# Mutating a nanobody against a Delepquintavirus tail assembly protein

The target was a tail assembly protein from Delepquintavirus, or possibly one domain of it. The binder was a nanobody, a single antibody domain whose framework carries the loops CDR1, CDR2 and CDR3.

Target sequence: MTKLHVRHGLAVGYCVSGLRGWFKMRNLDFRDFARNGIDYEEKLEHLNDALVLPMVEEAKKEQEQQSGQ

Starting nanobody: QVQLVESGGGLVQAGGSLRLSCAASGYTSSILLVGWYRQAPGKERELVAGILIRTGKTYYADSVKGRFTISRDNAKNTVYLQMNSLKPEDTAVYYCAARPWWNLGAEYWGQGTQVTVSS

A model of the two together, with the target as the first chain:
Amino acid sequence: MTKLHVRHGLAVGYCVSGLRGWFKMRNLDFRDFARNGIDYEEKLEHLNDALVLPMVEEAKKEQEQQSGQ
Amino acid sequence: QVQLVESGGGLVQAGGSLRLSCAASGYTSSILLVGWYRQAPGKERELVAGILIRTGKTYYADSVKGRFTISRDNAKNTVYLQMNSLKPEDTAVYYCAARPWWNLGAEYWGQGTQVTVSS
């Protein structure tokens, strides 16, 4: 399970307004995303969107660091 | 506001190579992310590779890792897809798409270039 947050987009150079526009285009709830994050495998993976992969890489790196690496 | 033109497609035998180009014009300084996608007849469009223009960081679908390389030439406003070890299942129309930093929901698409890999 990979949960994406706004900080993962910021880490790769996305800005909040850019992400809000993408969420609007995809009919996804940006407010919920900004508050709680979003599950990549459940909500985003099937979109096959290049925007998502940089964020997934950042989230996975974060998870590895939190697991005691 | 941004126009994209793909080129470099064609017919190639399995095991061969092709290099696709995605030339951008217009307000190219706005471009943050470029992706290559492909679509075979009767299938959904799928992501092949992506590149963050500012950093050069690259991302690939598992099906093409080790075989395809995305790269950029910022002086020419062009993104490339080097495709090696081509297989018949790589046959598709390949599209590039660009996204501006100010709205990642805005996408500029090229017209596509056909790649056909014969066995």

The site comprised two partly helical stretches of the target, Val12 to Arg26 and Asn48 to Glu57, which mixed nonpolar surface with a few charges. Residues are numbered sequentially along each chain, without an antibody numbering scheme.

In the starting complex, the nanobody's Leu33, Leu47, Leu52 and Tyr59 lay against the second stretch, where its Lys57 and Arg99 formed salt bridges with target Glu57 and Asp49, respectively. Binder Leu32 met the first stretch, and Leu104 reached both. All structures were predicted, and every judgment of binding was computed from them rather than measured. Each design was made from the current lead, the best sequence so far, and compared with it.

## A106Y

With A106Y, predicted binding was essentially untouched. Neither alanine nor tyrosine at this CDR3 position made a lasting contact with the target, so the added ring apparently had nothing to engage. The starting nanobody remained the current lead.

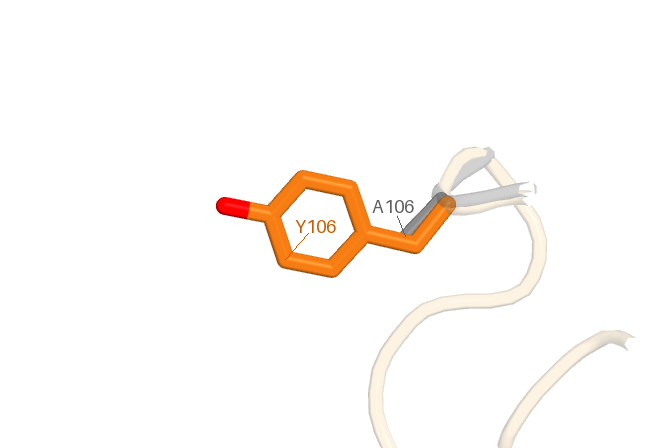
The A106Y site, with no target residue near enough to draw; close-ups show old side chains in gray, new ones in orange and target residues in blue. The close-ups each come from a single predicted structure, whose polar contacts are dashed; a bond that most other predictions lack is treated as absent in the text.

## L33N, L104I and G105E

The variant carrying L33N, L104I and G105E had far lower predicted affinity than the current lead and was dropped. Binder Leu33 had rested on target Ala50 and Leu51, binder Leu104 on target Tyr14, Gly18, Leu19 and Leu51, and binder Gly105 had grazed the helix around target Gly21. The variant could not be placed reliably. Added polarity, altered branching or a new charge could each have spoiled this largely nonpolar fit.

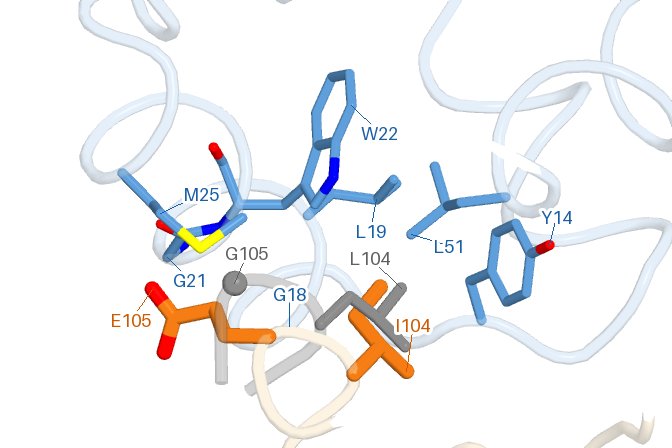
L104I and G105E, with target Tyr14, Gly18, Leu19, Gly21, Trp22, Met25 and Leu51.

## L32V

The L32V variant was predicted to bind better and became the current lead. In CDR1, Leu32 had leaned on target Tyr14, whereas the shorter valine held no steady contact. The gains came elsewhere: binder Leu52 reached target Tyr14, binder Arg99 met target Leu51, and binder Leu104 met target Trp22. The smaller side chain may have let the other loops settle more closely.

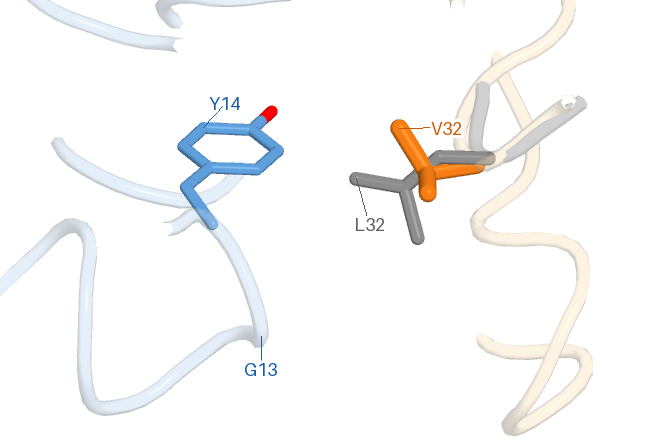
L32V beside target Gly13 and Tyr14.

## R54Q, W102S and L104A

Together, R54Q, W102S and L104A severely impaired predicted binding and were not kept. Binder Arg54 had no stable partner and Trp102 only brushed target Ser17 and Gly18, but binder Leu104 sat among the target's nonpolar side chains. Shortening that leucine was the likeliest cause, although the mutations were not separated and no dependable complex emerged.

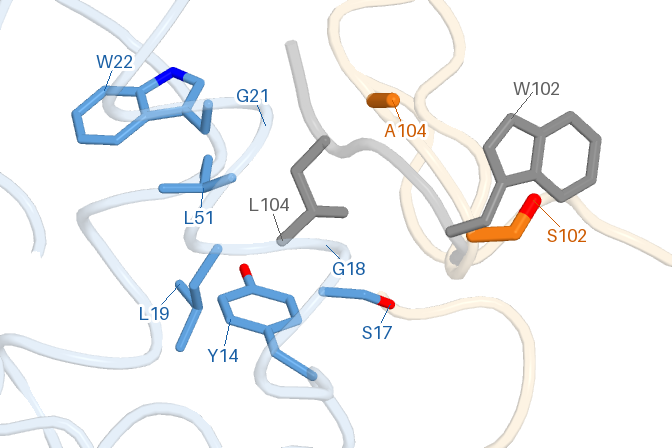
L104A and W102S laid onto the earlier design's pose, with target residues including Tyr14, Ser17, Gly18, Trp22 and Leu51.

## L33V, R99S and G105L

Here L33V, R99S and G105L lowered predicted binding sharply, and the current lead stood. Valine shortened the side chain facing target Ala50 and Leu51, serine removed the charge paired with target Asp49, and leucine added bulk beside target Gly21 and Met25. Any of these could have mattered, and the variant's position was too uncertain to distinguish them.

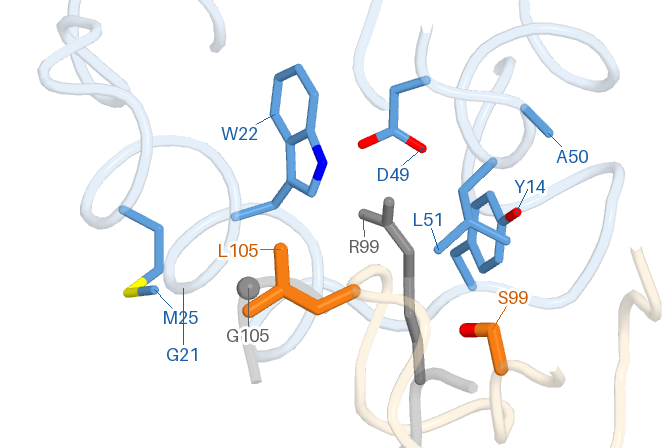
G105L and R99S, with target residues including Gly21, Trp22, Met25, Asp49 and Leu51.

## R54G

Making R54G left expected binding about the same. Neither residue engaged the target steadily from this CDR2 position, which probably explained the tolerance of so drastic a truncation. Binder Arg99 lost its packing against target Leu51 without evident cost. The mutation was not carried forward.

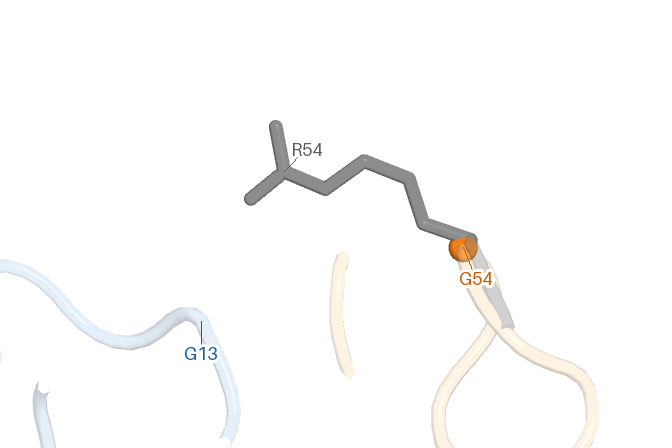
R54G near target Gly13.

## N103Q

Variant N103Q had lower predicted affinity than the current lead and was set aside. Like the asparagine it replaced in CDR3, glutamine lay against target Gly21, and it added a hydrogen bond to the backbone of target Trp22. However, binder Leu52 lost target Tyr14, and binder Leu104 lost target Trp22. The longer side chain may have gained its hydrogen bond at the expense of more useful packing.

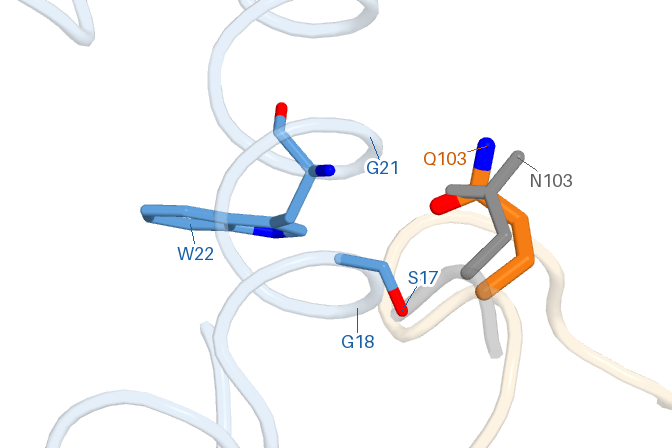
N103Q with target Ser17, Gly18, Gly21 and Trp22.

## R99K, N103I and G105A

The design combining R99K, N103I and G105A was predicted to bind much worse and was discarded. Binder Lys99 kept the salt bridge to target Asp49, but Ile103 left the target surface, and Ala105 now pressed on target Met25. Binder Leu104 lost its backbone hydrogen bond with target Gly18 and its contact with Trp22, while binder Leu52 lost target Tyr14. These changes suggested a displaced CDR3, without showing which mutation was responsible.

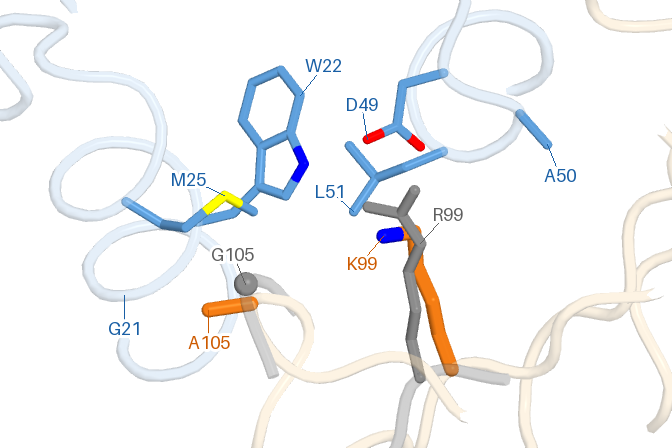
R99K and G105A, with target Gly21, Trp22, Met25, Asp49, Ala50 and Leu51.

## G105M

G105M alone greatly impaired modelled binding, leaving the current lead in place. Glycine had only skimmed the target helix, whereas methionine packed against its Gly21 and Met25. Meanwhile, binder Asn103 lost target Gly21, binder Leu52 moved from target Tyr14 to Val12, and the backbone bond between binder Leu104 and target Gly18 disappeared again. Glycine, having no side chain, probably allowed the close approach that this bond required.

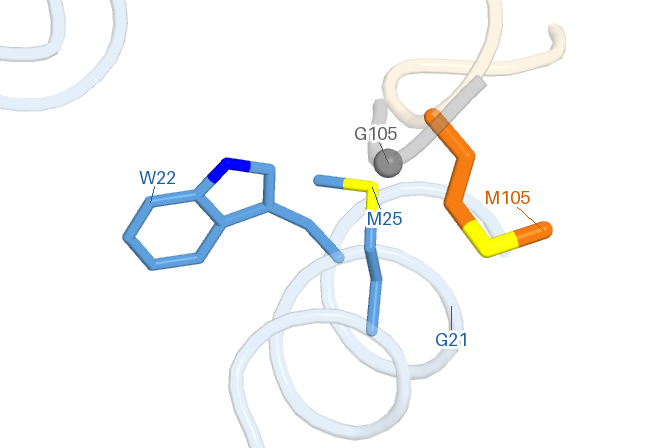
G105M with target Gly21, Trp22 and Met25.

## L33F, W101F and N103L

Here L33F, W101F and N103L lowered predicted binding steeply and were not retained. Binder Leu33 had contacted target Ala50 and Leu51, binder Trp101 had lightly touched target Cys15 and Gly18, and binder Asn103 had met target Gly21. Phenylalanine at position 33 might have crowded the interface, but without a trustworthy pose the cause remained open.

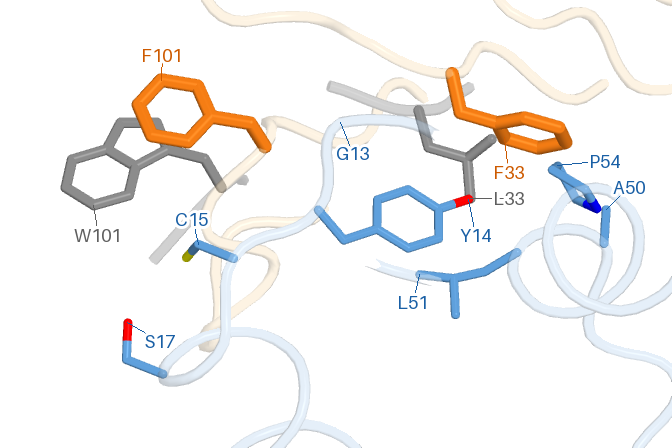
L33F and W101F, with target residues including Tyr14, Cys15, Ala50, Leu51 and Pro54.

## Y59F

With Y59F, predicted binding was compromised, so the current lead kept its tyrosine. This CDR2 residue had lain across target Leu53, Pro54 and Glu57. Phenylalanine retained the first two but exchanged Glu57 for Ala50. Farther away, binder Arg99 lost target Leu51 and binder Leu104 lost target Trp22. The hydroxyl may have helped orient the ring toward the polar glutamate, although no hydrogen bond was seen.

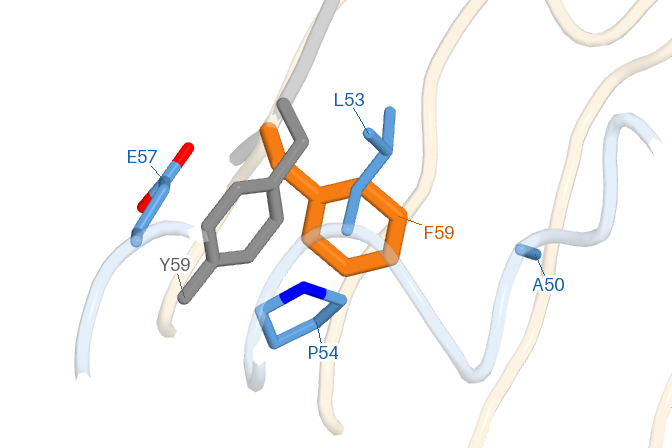
Y59F with target Ala50, Leu53, Pro54 and Glu57.

## G35S, L52G and E107Y

The G35S, L52G and E107Y variant had much lower computed affinity and was dropped. Binder Ser35, like glycine, scarcely reached target Ala50. Binder Tyr107 replaced a negative charge near target Asp49, hydrogen-bonded to target Trp22, Arg26 and Asp49, and rested on Met25. Glycine at binder position 52, however, gave up the leucine's contacts with target Tyr14 and Pro54, and binder Arg99 and Leu104 each lost some packing. The nonpolar losses plausibly outweighed the new hydrogen bonds.

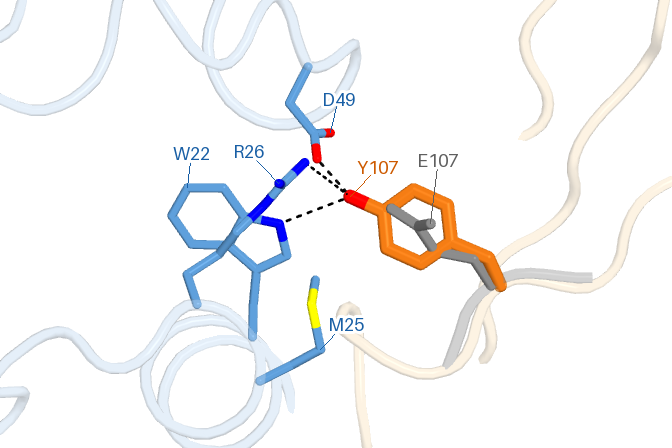
E107Y with target Trp22, Met25, Arg26 and Asp49.

## R99Y, P100L and W101L

The design combining R99Y, P100L and W101L was predicted to bind better and became the current lead, with L32V retained. Binder Arg99 had paired with target Asp49 but also lay near the positive target Arg26. The neutral tyrosine hydrogen-bonded to Asp49 and packed along Asp49, Ala50 and Leu51, presumably serving the acid without that repulsion.

Binder Leu101 settled on target Tyr14 and Cys15, where tryptophan had made only glancing contact, while position 100 had no steady partner before or after. Binder Val32 gained target Tyr14, and binder Trp102 gained target Cys15 and a backbone hydrogen bond to Ser17. Binder Leu52 and Asn103 released target Tyr14 and Gly21, respectively. Because the mutations arrived together, the credit belonged to the set.

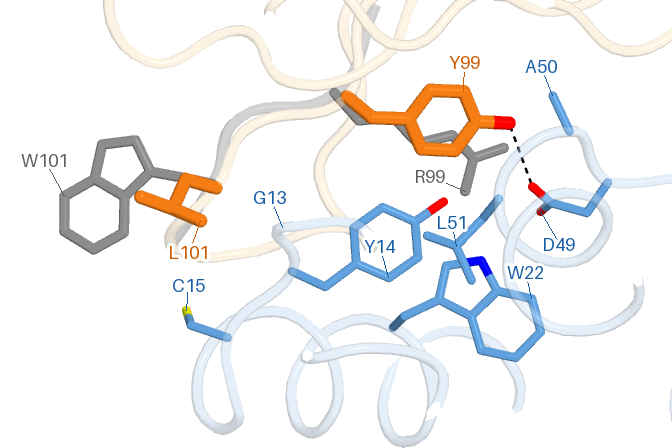
R99Y and W101L, with target residues including Tyr14, Cys15, Asp49, Ala50 and Leu51.

## V32I, Y59T and L101K

V32I, Y59T and L101K strongly impaired predicted binding and were not kept. Binder Ile32 still met target Tyr14, but Thr59 reached only target Leu53, losing Pro54 and Glu57. Binder Lys101 gave up the leucine's packing on target Tyr14 and Cys15. A short side chain at one position and a charged one at the other probably weakened the hold on both stretches of the site.

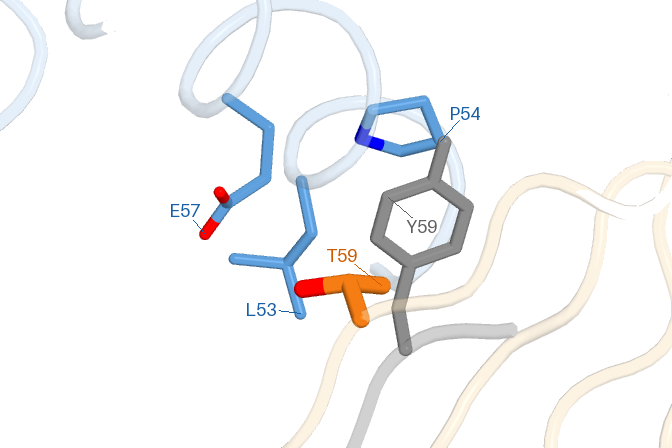
Y59T with target Leu53, Pro54 and Glu57.

## L101F, W102R and N103D

Here L101F, W102R and N103D kept predicted binding roughly steady, and the current lead was unchanged. Binder Phe101 retained target Cys15 but not Tyr14. Binder Arg102 lost target Cys15 but preserved the backbone hydrogen bond to Ser17, and binder Asp103, like asparagine, only grazed the helix. This part of CDR3 appeared to tolerate the combination despite its reduced packing.

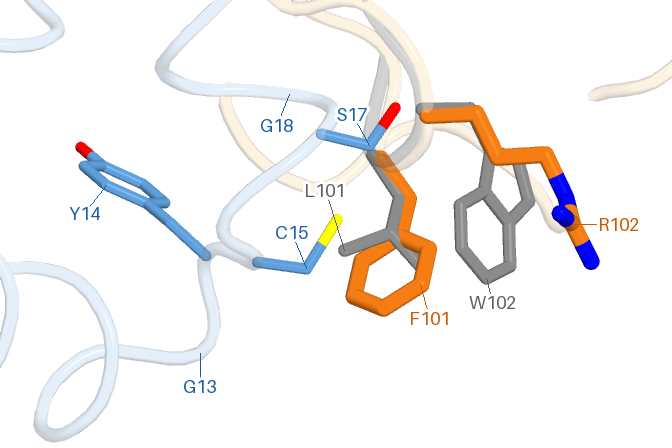
L101F and W102R, with target Gly13, Tyr14, Cys15, Ser17 and Gly18.

## L104T

With L104T, expected binding was severely compromised, and the mutation was rejected. Leucine had contacted target Tyr14, Gly18, Leu19, Trp22 and Leu51 while its backbone bonded to that of Gly18. Threonine merely brushed target Ser17, Gly18 and Gly21. Binder Leu101 shifted from target Cys15 toward Gly18 and Leu51 but did not compensate. Threonine was probably too short and polar for this hydrophobic patch.

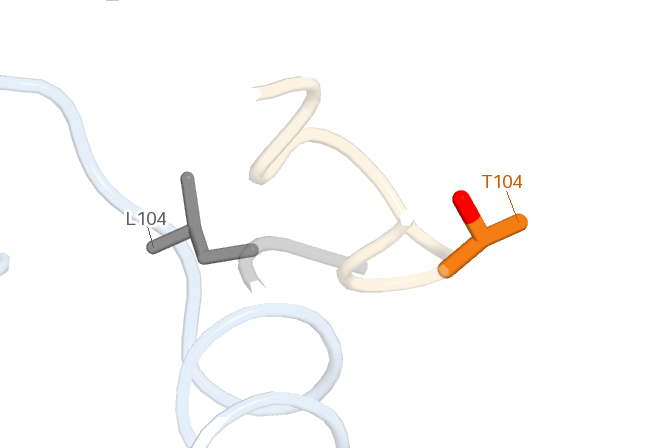
L104T with the old binder laid onto the new pose and no target residue near enough to draw.

## V32A, Y99R and L101W

The V32A, Y99R and L101W variant had far lower predicted affinity than the current lead and was discarded. Binder Ala32 and Trp101 both lost target Tyr14. The restored Arg99 regained its salt bridge with target Asp49, but lacked the tyrosine's packing and again lay near target Arg26. Binder Trp102 also lost target Cys15 and Ser17. This was consistent with a benefit from Tyr99 and Leu101, although V32A confounded the comparison.

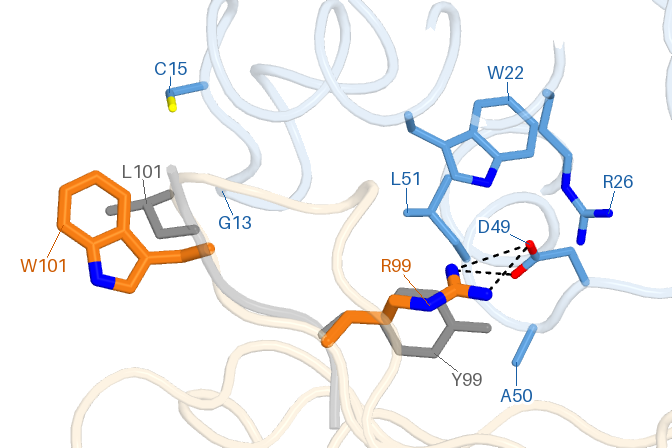
Y99R and L101W, with target residues including Cys15, Trp22, Arg26, Asp49 and Leu51.

## Y59E, Y99I and L104D

The design carrying Y59E, Y99I and L104D was predicted to bind far worse and was not pursued. No reliable arrangement was found for it. In the earlier pose, binder Glu59 would have faced the like-charged target Glu57, binder Ile99 could not have kept the tyrosine's hydrogen bond to target Asp49 if that relied on the hydroxyl, and binder Asp104 would have put a charge among nonpolar groups. Each was a plausible penalty.

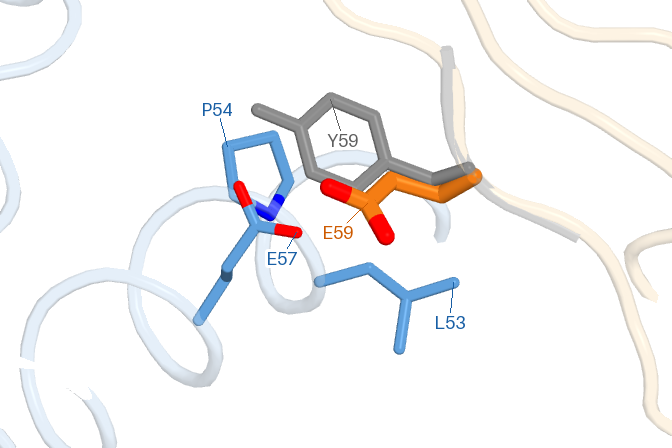
Y59E laid onto the earlier design's pose, with target Leu53, Pro54 and Glu57.

## W102V

W102V did not appreciably move predicted binding, and the current lead stood. Valine lost the tryptophan's contact with target Cys15, but kept the backbone hydrogen bond to Ser17 and added one to the backbone of Gly18. As with arginine, the main chain at binder position 102 seemed to matter more than the side chain.

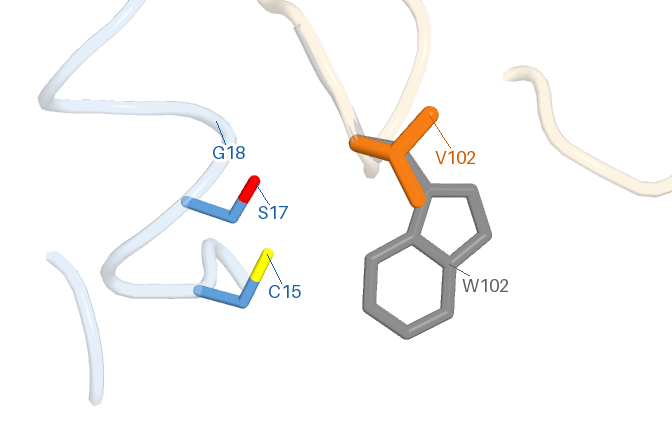
W102V with target Cys15, Ser17 and Gly18.

## The final design and the target's preferences

The best design carried L32V, R99Y, P100L and W101L. It was predicted to bind far better than the starting nanobody, and its interface was modelled with confidence.

Final sequence: QVQLVESGGGLVQAGGSLRLSCAASGYTSSIVLVGWYRQAPGKERELVAGILIRTGKTYYADSVKGRFTISRDNAKNTVYLQMNSLKPEDTAVYYCAAYLLWNLGAEYWGQGTQVTVSS

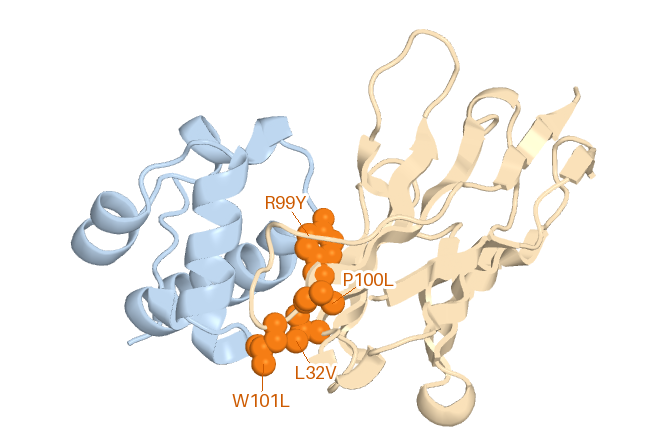
The whole final complex, with the target in pale blue, the binder in pale orange and the side chains that differ from the start as orange spheres.

The predictions favored a binder that laid nonpolar side chains across both stretches of the site and brought the CDR3 backbone close to target Ser17 and Gly18. Single mutations gave the clearest evidence. They supported binder Leu104 for the patch formed by target Tyr14, Leu19, Trp22 and Leu51, a glycine beside it at 105, and binder Tyr59 over target Leu53, Pro54 and Glu57. At binder position 32, valine was preferred to leucine.

Combined mutations suggested a neutral, hydrogen-bonding aromatic at binder position 99, facing target Asp49, and a hydrophobic residue such as leucine or phenylalanine at 101, facing target Cys15. The final interface also used binder Leu33, Leu47 and Leu52 for packing, binder Tyr37 to bond with the backbone of target Ala50, and binder Lys57 and Glu107 for salt bridges with target Glu57 and Arg26, though none was tested alone. Binder positions 54, 102 and 106 tolerated the single mutations tried.

The predictions disfavored small or polar residues at binder position 104, added bulk at 105, glutamine at 103 and replacement of Tyr59. New contacts tended not to help when they came at the cost of the packing or backbone hydrogen bond of binder Leu104.